Editing a minibinder against a bacterial flavodoxin family protein

The target was a bacterial protein of the flavodoxin family, and the sequence used may be a single domain of it.

Target sequence: MYNVVSIYSITNNNYRNMKIIGINGSPRINGNSAQLLEIMLKQTEQYGASTKTYHLNKMNFKGCQGCSSCREKGNCVLKDDMNVLLKEVKEADVVILSSPVYMWQMSAQTKLFTDRLMPLLKSDYSSRLVGQKLLMLYTQGNTNCSQFSTYFEYTKNMFSFLGFRVLPPFVAGGFHHENDIQKYPNIIQRAKQSAEAIMMADCI

Starting binder, a helical minibinder of 76 residues: PSKEEILQAIRMLYAATQAGDLAIKMKIYPFIPEEMKKDPNFKKMANDFFERIIAGGGEEELKQAFDDFLAAVEAQ

In silico complex, binder last:
Amino acid sequence: MYNVVSIYSITNNNYRNMKIIGINGSPRINGNSAQLLEIMLKQTEQYGASTKTYHLNKMNFKGCQGCSSCREKGNCVLKDDMNVLLKEVKEADVVILSSPVYMWQMSAQTKLFTDRLMPLLKSDYSSRLVGQKLLMLYTQGNTNCSQFSTYFEYTKNMFSFLGFRVLPPFVAGGFHHENDIQKYPNIIQRAKQSAEAIMMADCI
Amino acid sequence: PSKEEILQAIRMLYAATQAGDLAIKMKIYPFIPEEMKKDPNFKKMANDFFERIIAGGGEEELKQAFDDFLAAVEAQ
Repeated sequence: MYNVVSIYSITNNNYRNMKIIGINGSPRINGNSAQLLEIMLKQTEQYGASTKTYHLNKMNFKGCQGCSSCREKGNCVLKDDMNVLLKEVKEADVVILSSPVYMWQMSAQTKLFTDRLMPLLKSDYSSRLVGQKLLMLYTQGNTNCSQFSTYFEYTKNMFSFLGFRVLPPFVAGGFHHENDIQKYPNIIQRAKQSAEAIMMADCI
Repeated sequence: PSKEEILQAIRMLYAATQAGDLAIKMKIYPFIPEEMKKDPNFKKMANDFFERIIAGGGEEELKQAFDDFLAAVEAQ
């Protein structure tokens, strides 16, 4: 026999508090990819996640300088805002990285961030990550979400090389102007369903 | 829980998703027994299902993901 109180008690015992960080790679703090990211994070909070958001274009950091010092030290020698992001990535259960598609690829801000992720690898190229999941959120102008699939797959392989458990990317098309997300309640619903699935999959 | 109880839980999850009932969704999925969650065959079926939902393919894709999950569980 199942009643609401009994089922609720079982549910609470099986969930753990997930830490999810959102990293906005849009140069605009309120751009479509940033709004989509916020929708997903808010939905995960309804399932009990703890969330934080970082806006790359508001942060002060340089790209990788190519010095290779992190191979020996395990940390980047640059002292900038990337130090906070690297710590947050290592401590998160899920990283949701959002970016518009600019010139067929992730934004420059997003690329700057990804270039600084080398310290996630040890000197023998094994990963310091222990199962952290990554979801890429892309917004693009073209409604054909397969248009850049070769790039998305290549990028998925790069994050896998870094040691992430990479989830299938969420790709949303039809975005040309700020606030275009408001025209697409179906995309908003899909983003919410994706967020729910992330939370439910952790129970497996 | 029996196979039929698991199938019913998946059907209830689909109905709760269509109704937008978050509270029911949160109760149904954890109901699946821990020993079944640790079963490699069930883990594969569940992972395939959740990855399809995570990809965000829309209403038709959502329905197909549920139907395929039900069929996979039924075939066990």

The site combined the target's N-terminal region, its helix bearing Gln46 and Tyr47, a stretch around Leu167 and Pro168, and its C-terminal helix and tail, from Arg190 to Ile204. The binder met it mainly with helices 2 and 3. All structures were generated by a model, and all effects on binding were predicted from them rather than measured. Each step edited the best design so far, called the parent, and was compared with it.

1. Computationally, the binder carrying F50I and E51G, both in helix 3, bound less well than the parent. The binder's Phe50 had rested on target Ala197, Met200, Ala201 and Ile204, and its Glu51 on target Pro168. The variant could not be placed reliably, so its contacts were unknown. Losing the broad ring or putting a flexible glycine in a helix could each have been responsible. The parent was kept.

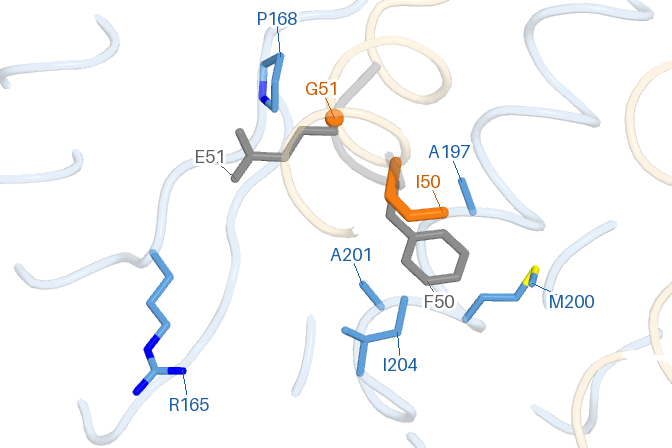
F50I and E51G near target Pro168, Ala197, Met200 and Ile204, with old side chains gray, new ones orange and target residues blue. These views use one predicted model apiece and draw its polar contacts as dashes; a bond that most other predictions lack is treated as absent in the text.

2. Y29H and P33K, in helix 2, were expected to strengthen the complex greatly. The binder's Tyr29 had lain against target Met200; His29 kept that contact and also packed against and hydrogen-bonded to target Tyr47. Pro33 had made no lasting contact, whereas Lys33 lay along target Tyr15, Met200 and Cys203 and hydrogen-bonded to the Met199 backbone. Both new side chains can combine packing with polar bonding, which probably suited this mixed surface, though their shares could not be separated. Both edits were carried forward.

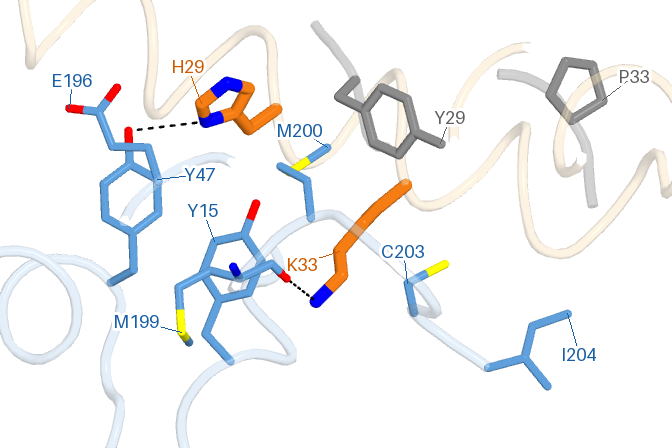
Y29H and P33K with target Tyr15, Tyr47, Met199, Met200 and Cys203.

3. The binder carrying M12R in helix 1 and K27I in helix 2 was predicted to fall far short of the parent in binding. Its Met12 had touched target Ile7, and its Lys27 had lain against target Tyr8. No dependable model of the new complex emerged. A charge beside a nonpolar residue, or a short branched side chain replacing a long flexible one, may have disturbed the fit. Neither edit was kept.

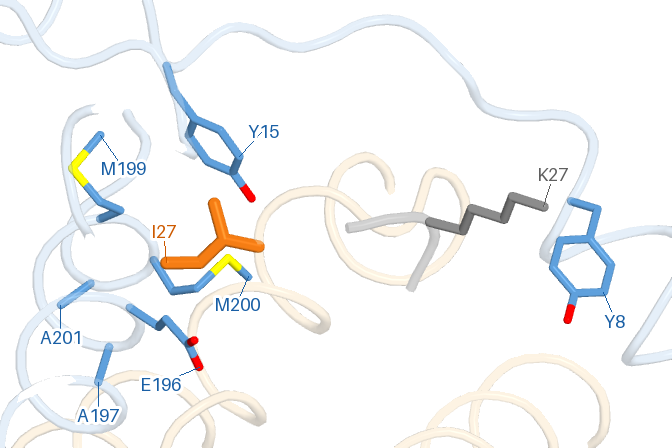
K27I, with the variant laid onto the parent's pose, and target residues including Tyr8 and Tyr15.

4. Predicted binding dropped with E4Y in helix 1 and H29M in helix 2. Binder position 4 had no steady contact before or after. Met29 still packed against target Tyr47 and Met200 but could not reproduce the histidine's hydrogen bond to Tyr47, and the binder's Phe31 and Glu34 lost touch with target Ile10. This suggested that position 29 offered more than packing, although E4Y could have contributed. The parent stood.

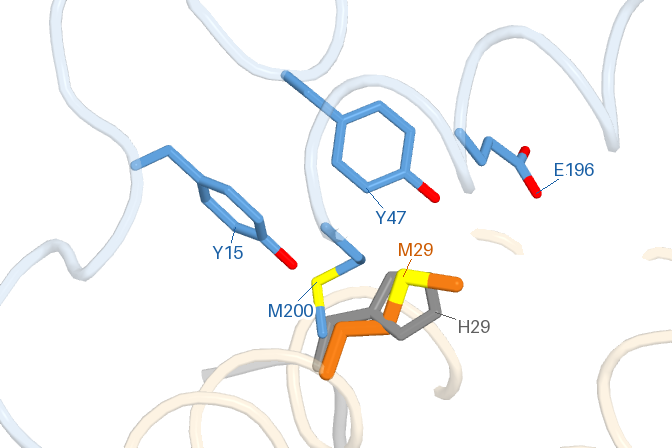
H29M with target Tyr15, Tyr47, Glu196 and Met200.

5. The modelled consequence of K25T and M26G, in helix 2, was much weaker binding. The binder's Lys25 had formed a salt bridge with target Glu196, and its Met26 had packed against target Tyr47. Thr25 touched both and hydrogen-bonded to Tyr47, while Gly26 only grazed that ring. The binder's His29 switched its hydrogen bond from Tyr47 to Glu196. The new bonds apparently did not repay the lost charge pair and side chain, and both edits were discarded.

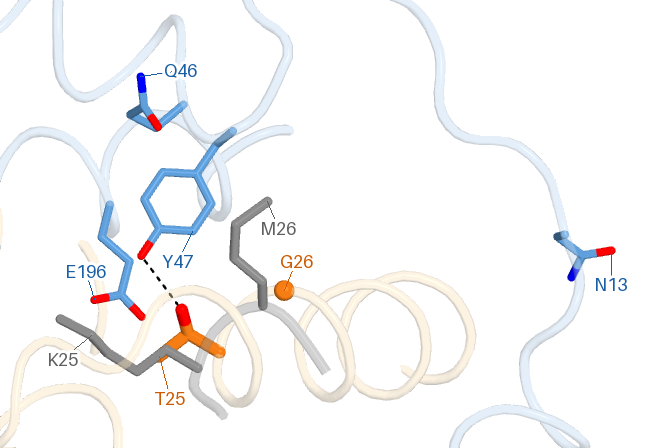
K25T and M26G with target Asn13, Gln46, Tyr47 and Glu196.

6. For the K27V variant, computed binding was far weaker than the parent's. In helix 2, Val27 touched target Ile10 in place of the Tyr8 that Lys27 had reached. The binder's Phe31 also came away from target Ile7 and Ile10, and its Lys33 from target Tyr15. This lone edit suggested that position 27 needed lysine's reach and tolerated branching near the backbone poorly, consistent with step 3. Lys27 stayed.

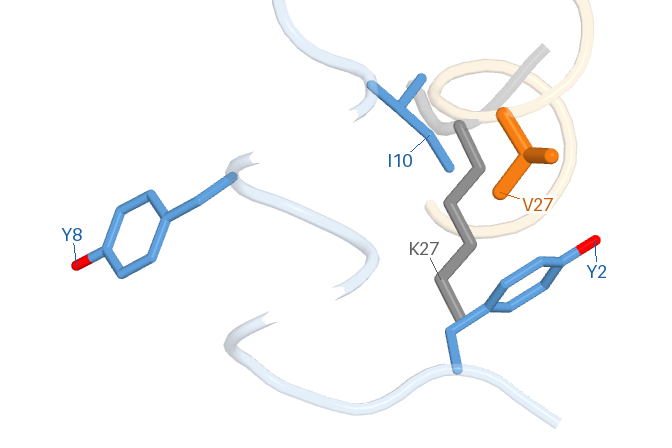
K27V with target Tyr2, Tyr8 and Ile10.

7. Computationally, the binder carrying I28V and P30D, in helix 2, bound better than the parent. Binder position 28 only brushed target Ile7 with either side chain. Pro30 had skimmed target Ile10, Asn12 and Tyr15, whereas Asp30 settled against Asn12 and Tyr15 and hydrogen-bonded to the latter. A polar side chain plausibly suited this polar stretch, but neither edit was tested alone. Both entered the new parent.

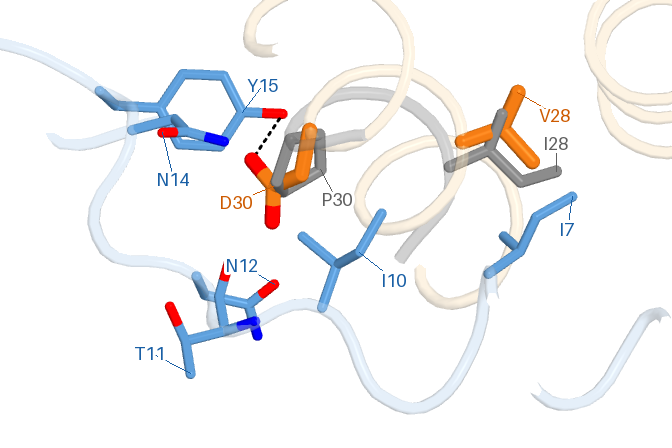
I28V and P30D with target Ile7, Ile10, Asn12 and Tyr15.

8. E51W, in helix 3, was expected to strengthen the complex. The binder's Glu51 had made only glancing contact with target Pro168, while Trp51 spread across target Val166, Leu167, Pro168 and Ile204. The large ring probably helped by covering this nonpolar patch. Elsewhere, the binder's Lys33 traded its bond to the target's Met199 backbone for a salt bridge with Asp202, and its Gly56 lost a backbone bond to target Arg190. The edit was carried forward.

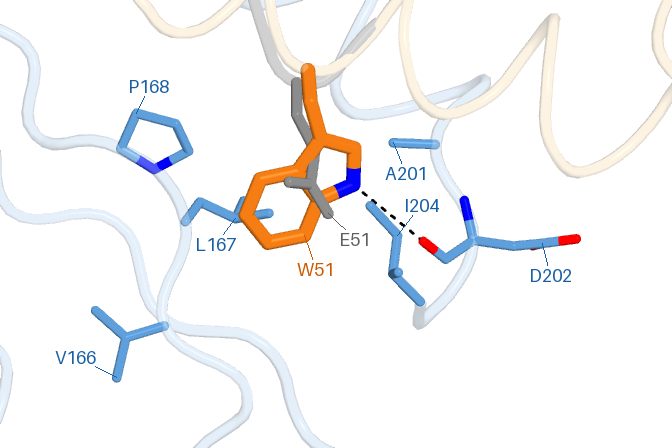
E51W with target Val166, Leu167, Pro168 and Ile204.

9. The binder carrying L22V in helix 2 and I53G in helix 3 greatly underperformed the parent in predicted binding. Its Leu22 had spanned target Gln46 and Tyr47, but Val22 reached only Tyr47. Its Ile53 had packed against target Gln193 and Ala197, whereas Gly53 hardly met the surface. Both edits removed nonpolar bulk, and glycine may also have loosened the helix. Neither was retained.

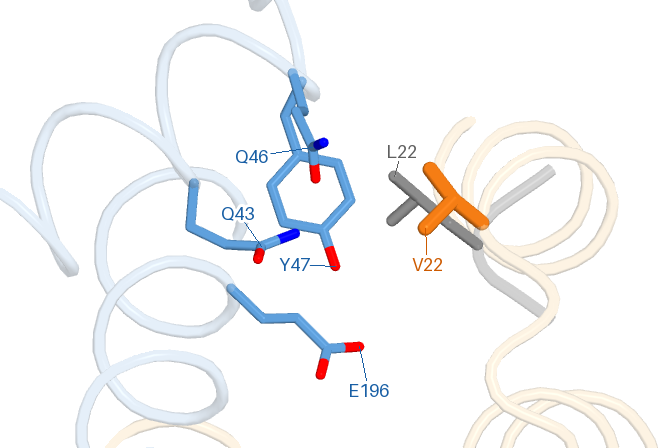
L22V with target Gln43, Gln46, Tyr47 and Glu196.

10. Predicted binding stayed about level with M26I in helix 2 and W51F in helix 3. The binder's Ile26 kept methionine's packing against target Tyr47 but lost its contacts with target Arg16. Phe51 still covered target Leu167 and Pro168, exchanging Val166 and Ile204 for Ala201. Both positions seemed to accept another sizeable nonpolar residue. The parent was left unchanged.

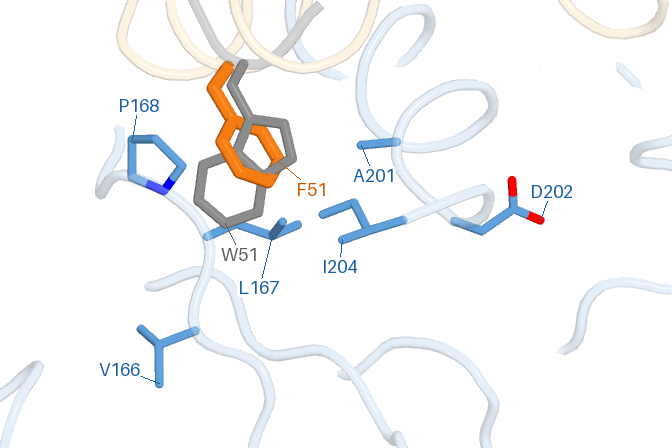
W51F with target Val166, Leu167, Pro168, Ala201 and Ile204.

11. The computed consequence of K25Y in helix 2 and F50W in helix 3 was a large loss of binding. The binder's Lys25 had paired with target Glu196, and its Phe50 had fitted against target Ala197, Met200 and Ala201. The variant had no trustworthy placement. Tyrosine could not supply the positive charge, and tryptophan may have been too large, but the blame could not be divided. Both edits were dropped.

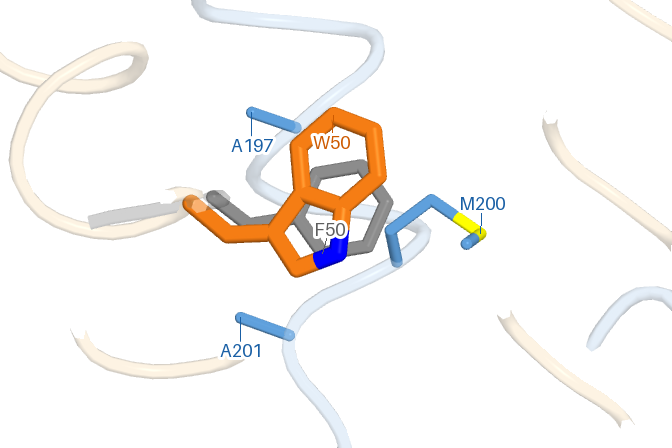
F50W with target Ala197, Met200 and Ala201.

12. For the Q8E variant, modelled binding was on par with the parent's. In helix 1, Gln8 had hydrogen-bonded to the backbone of target Met1 and Asn3 and packed against Tyr2; Glu8 kept only the packing. Those bonds at the target's chain end apparently contributed little. The parent remained.

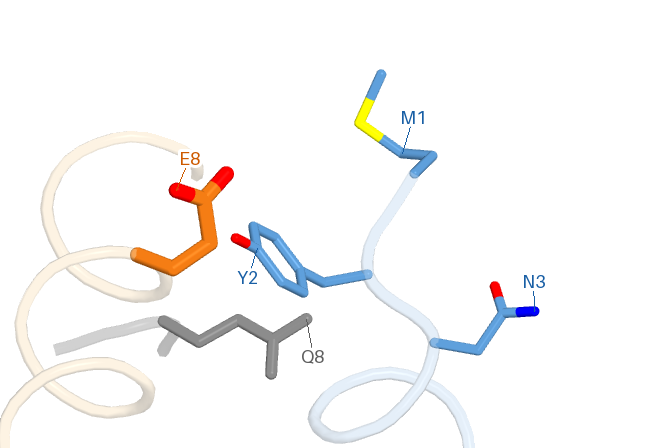
Q8E with target Met1, Tyr2 and Asn3.

13. Computationally, the binder carrying K37P in helix 2 and F50Y in helix 3 bound far less well than the parent. Its Lys37 had no stable contact, and Pro37 just brushed target Ile204. Tyr50 kept target Ala197 and Met200 but touched Ile204 instead of Ala201, while the binder's Met26 lost target Arg16. The added hydroxyl may have suited this nonpolar surface poorly, or proline may have distorted helix 2. Neither edit was kept.

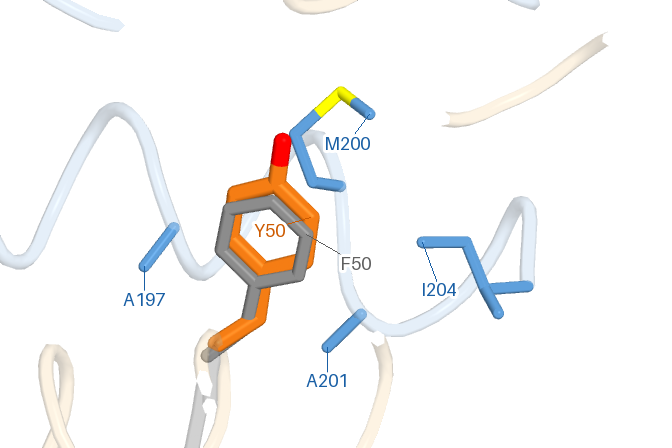
F50Y with target Ala197, Met200, Ala201 and Ile204.

14. K25Y and K37A, both in helix 2, were expected to weaken the complex severely. Again no reliable arrangement was found. Since the binder's Lys37 had no steady partner, losing the salt bridge from its Lys25 to target Glu196 was the simpler explanation, and it fitted steps 5 and 11. An indirect role for Lys37 remained possible. The parent was kept.

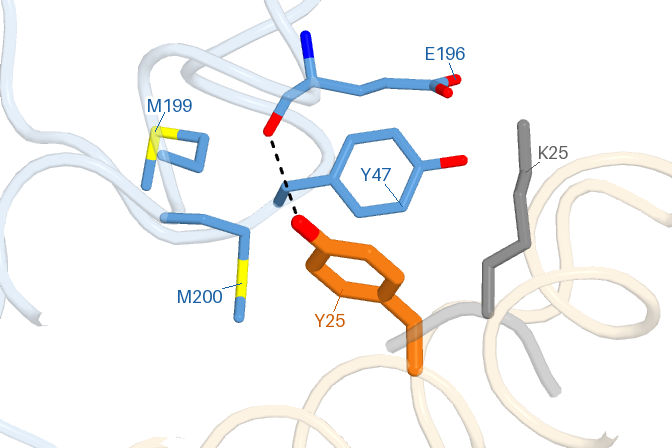
K25Y with target Tyr47, Glu196, Met199 and Met200.

15. The binder carrying M12D in helix 1 and W51E in helix 3 roughly matched the parent in predicted binding. Its Asp12 gave up methionine's packing against target Tyr2, Val4 and Ile7 for a hydrogen bond to Tyr8, on which binder Ala9, Val28 and Phe31 now packed. Glu51 left the nonpolar patch and formed a salt bridge with target Arg165. These new contacts may have offset the tryptophan's advantage from step 8. The edits were not adopted.

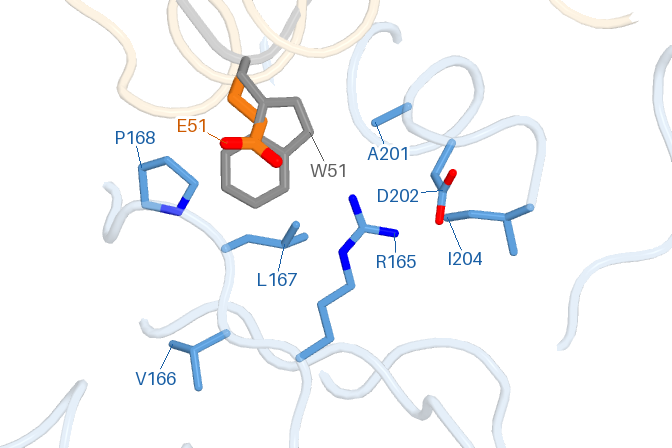
W51E with target Arg165, Val166, Leu167, Pro168 and Ile204.

16. Predicted binding fell sharply with A55F, in helix 3. Both Ala55 and Phe55 packed against target Pro168, and no other contact changed, so the contacts did not explain the loss. The ring may simply have been too bulky for a close approach. Ala55 stayed.

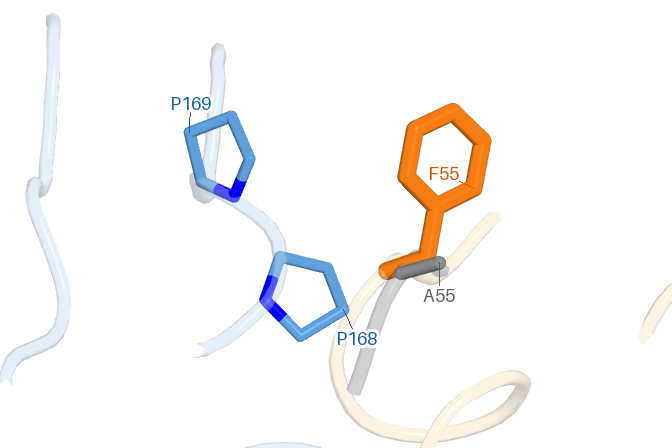
A55F with target Pro168 and Pro169.

17. The modelled consequence of D30Q in helix 2 and N47D in helix 3 was largely preserved binding. The binder's Asp30 had a hydrogen bond to target Tyr15 and, in this parent, a salt bridge with Arg16. Gln30 lost the bridge but touched target Ile10 and hydrogen-bonded with Tyr15 and the Asn12 backbone. The binder's Asn47 had bonded to the backbone of target Asp202, which Asp47 scarcely touched. Position 30 thus seemed not to require a charge. The parent stood.

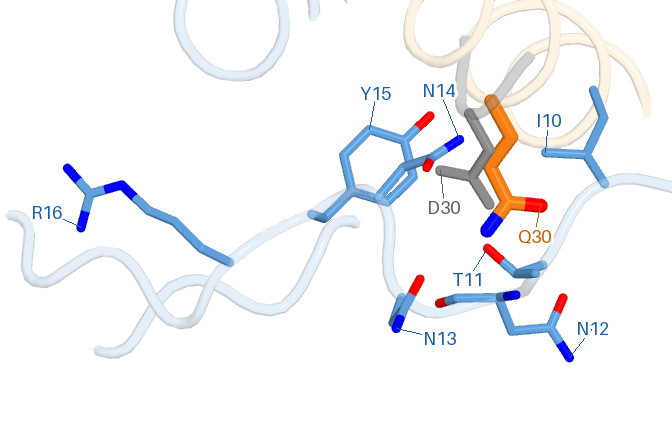
D30Q with target Ile10, Asn12, Tyr15 and Arg16.

18. For the A72S variant, computed binding was comparable to the parent's. This helix 4 position made no lasting contact with the target as alanine or serine, so the added hydroxyl presumably had little to affect. The edit was not carried forward.

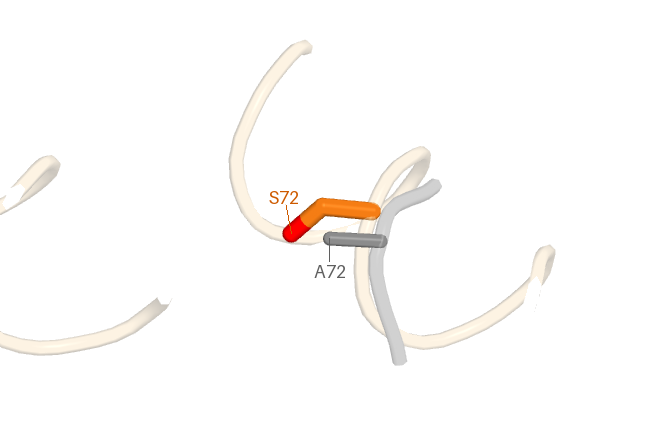
A72S, with no target residue close enough to be drawn.

The best design overall came from step 8 and carried I28V, Y29H, P30D, P33K and E51W. It was predicted to bind far better than the starting binder, with a confidently modelled interface.

Final sequence: PSKEEILQAIRMLYAATQAGDLAIKMKVHDFIKEEMKKDPNFKKMANDFFWRIIAGGGEEELKQAFDDFLAAVEAQ

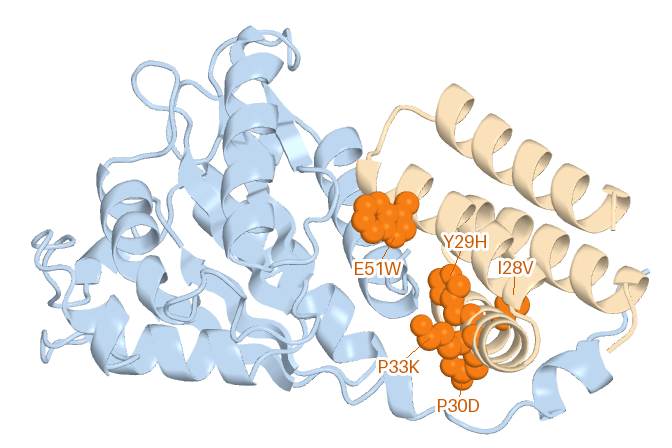
The whole final complex, with the target pale blue, the binder pale orange and side chains that differ from the start as orange spheres.

Against this target, the predictions favored a helix 2 that combined packing with polar contacts. That meant lysine at binder position 25 for target Glu196, lysine at 27 along target Tyr8, histidine at 29 between target Tyr47 and Met200, and lysine at 33 reaching target Tyr15, Met200 and Asp202. Position 30 suited a hydrogen-bonding residue, aspartate or glutamine, near target Tyr15. Leucine at 22 and methionine or isoleucine at 26 supplied nonpolar packing against target Tyr47.

On helix 3, they favored nonpolar side chains of the right size: phenylalanine at 50 and isoleucine at 53 against the target's C-terminal helix, and a small alanine at 55 beside target Pro168. The untested Ile54 also packed here throughout. Tryptophan at 51 improved predicted binding on its own, although phenylalanine and glutamate held level when paired with other edits.

The clearest things to avoid, from single edits, were valine at binder position 27 and phenylalanine at 55. The predictions also disfavored every variant that replaced Lys25 or Phe50 or put glycine in an interface helix, though each of those carried a second edit.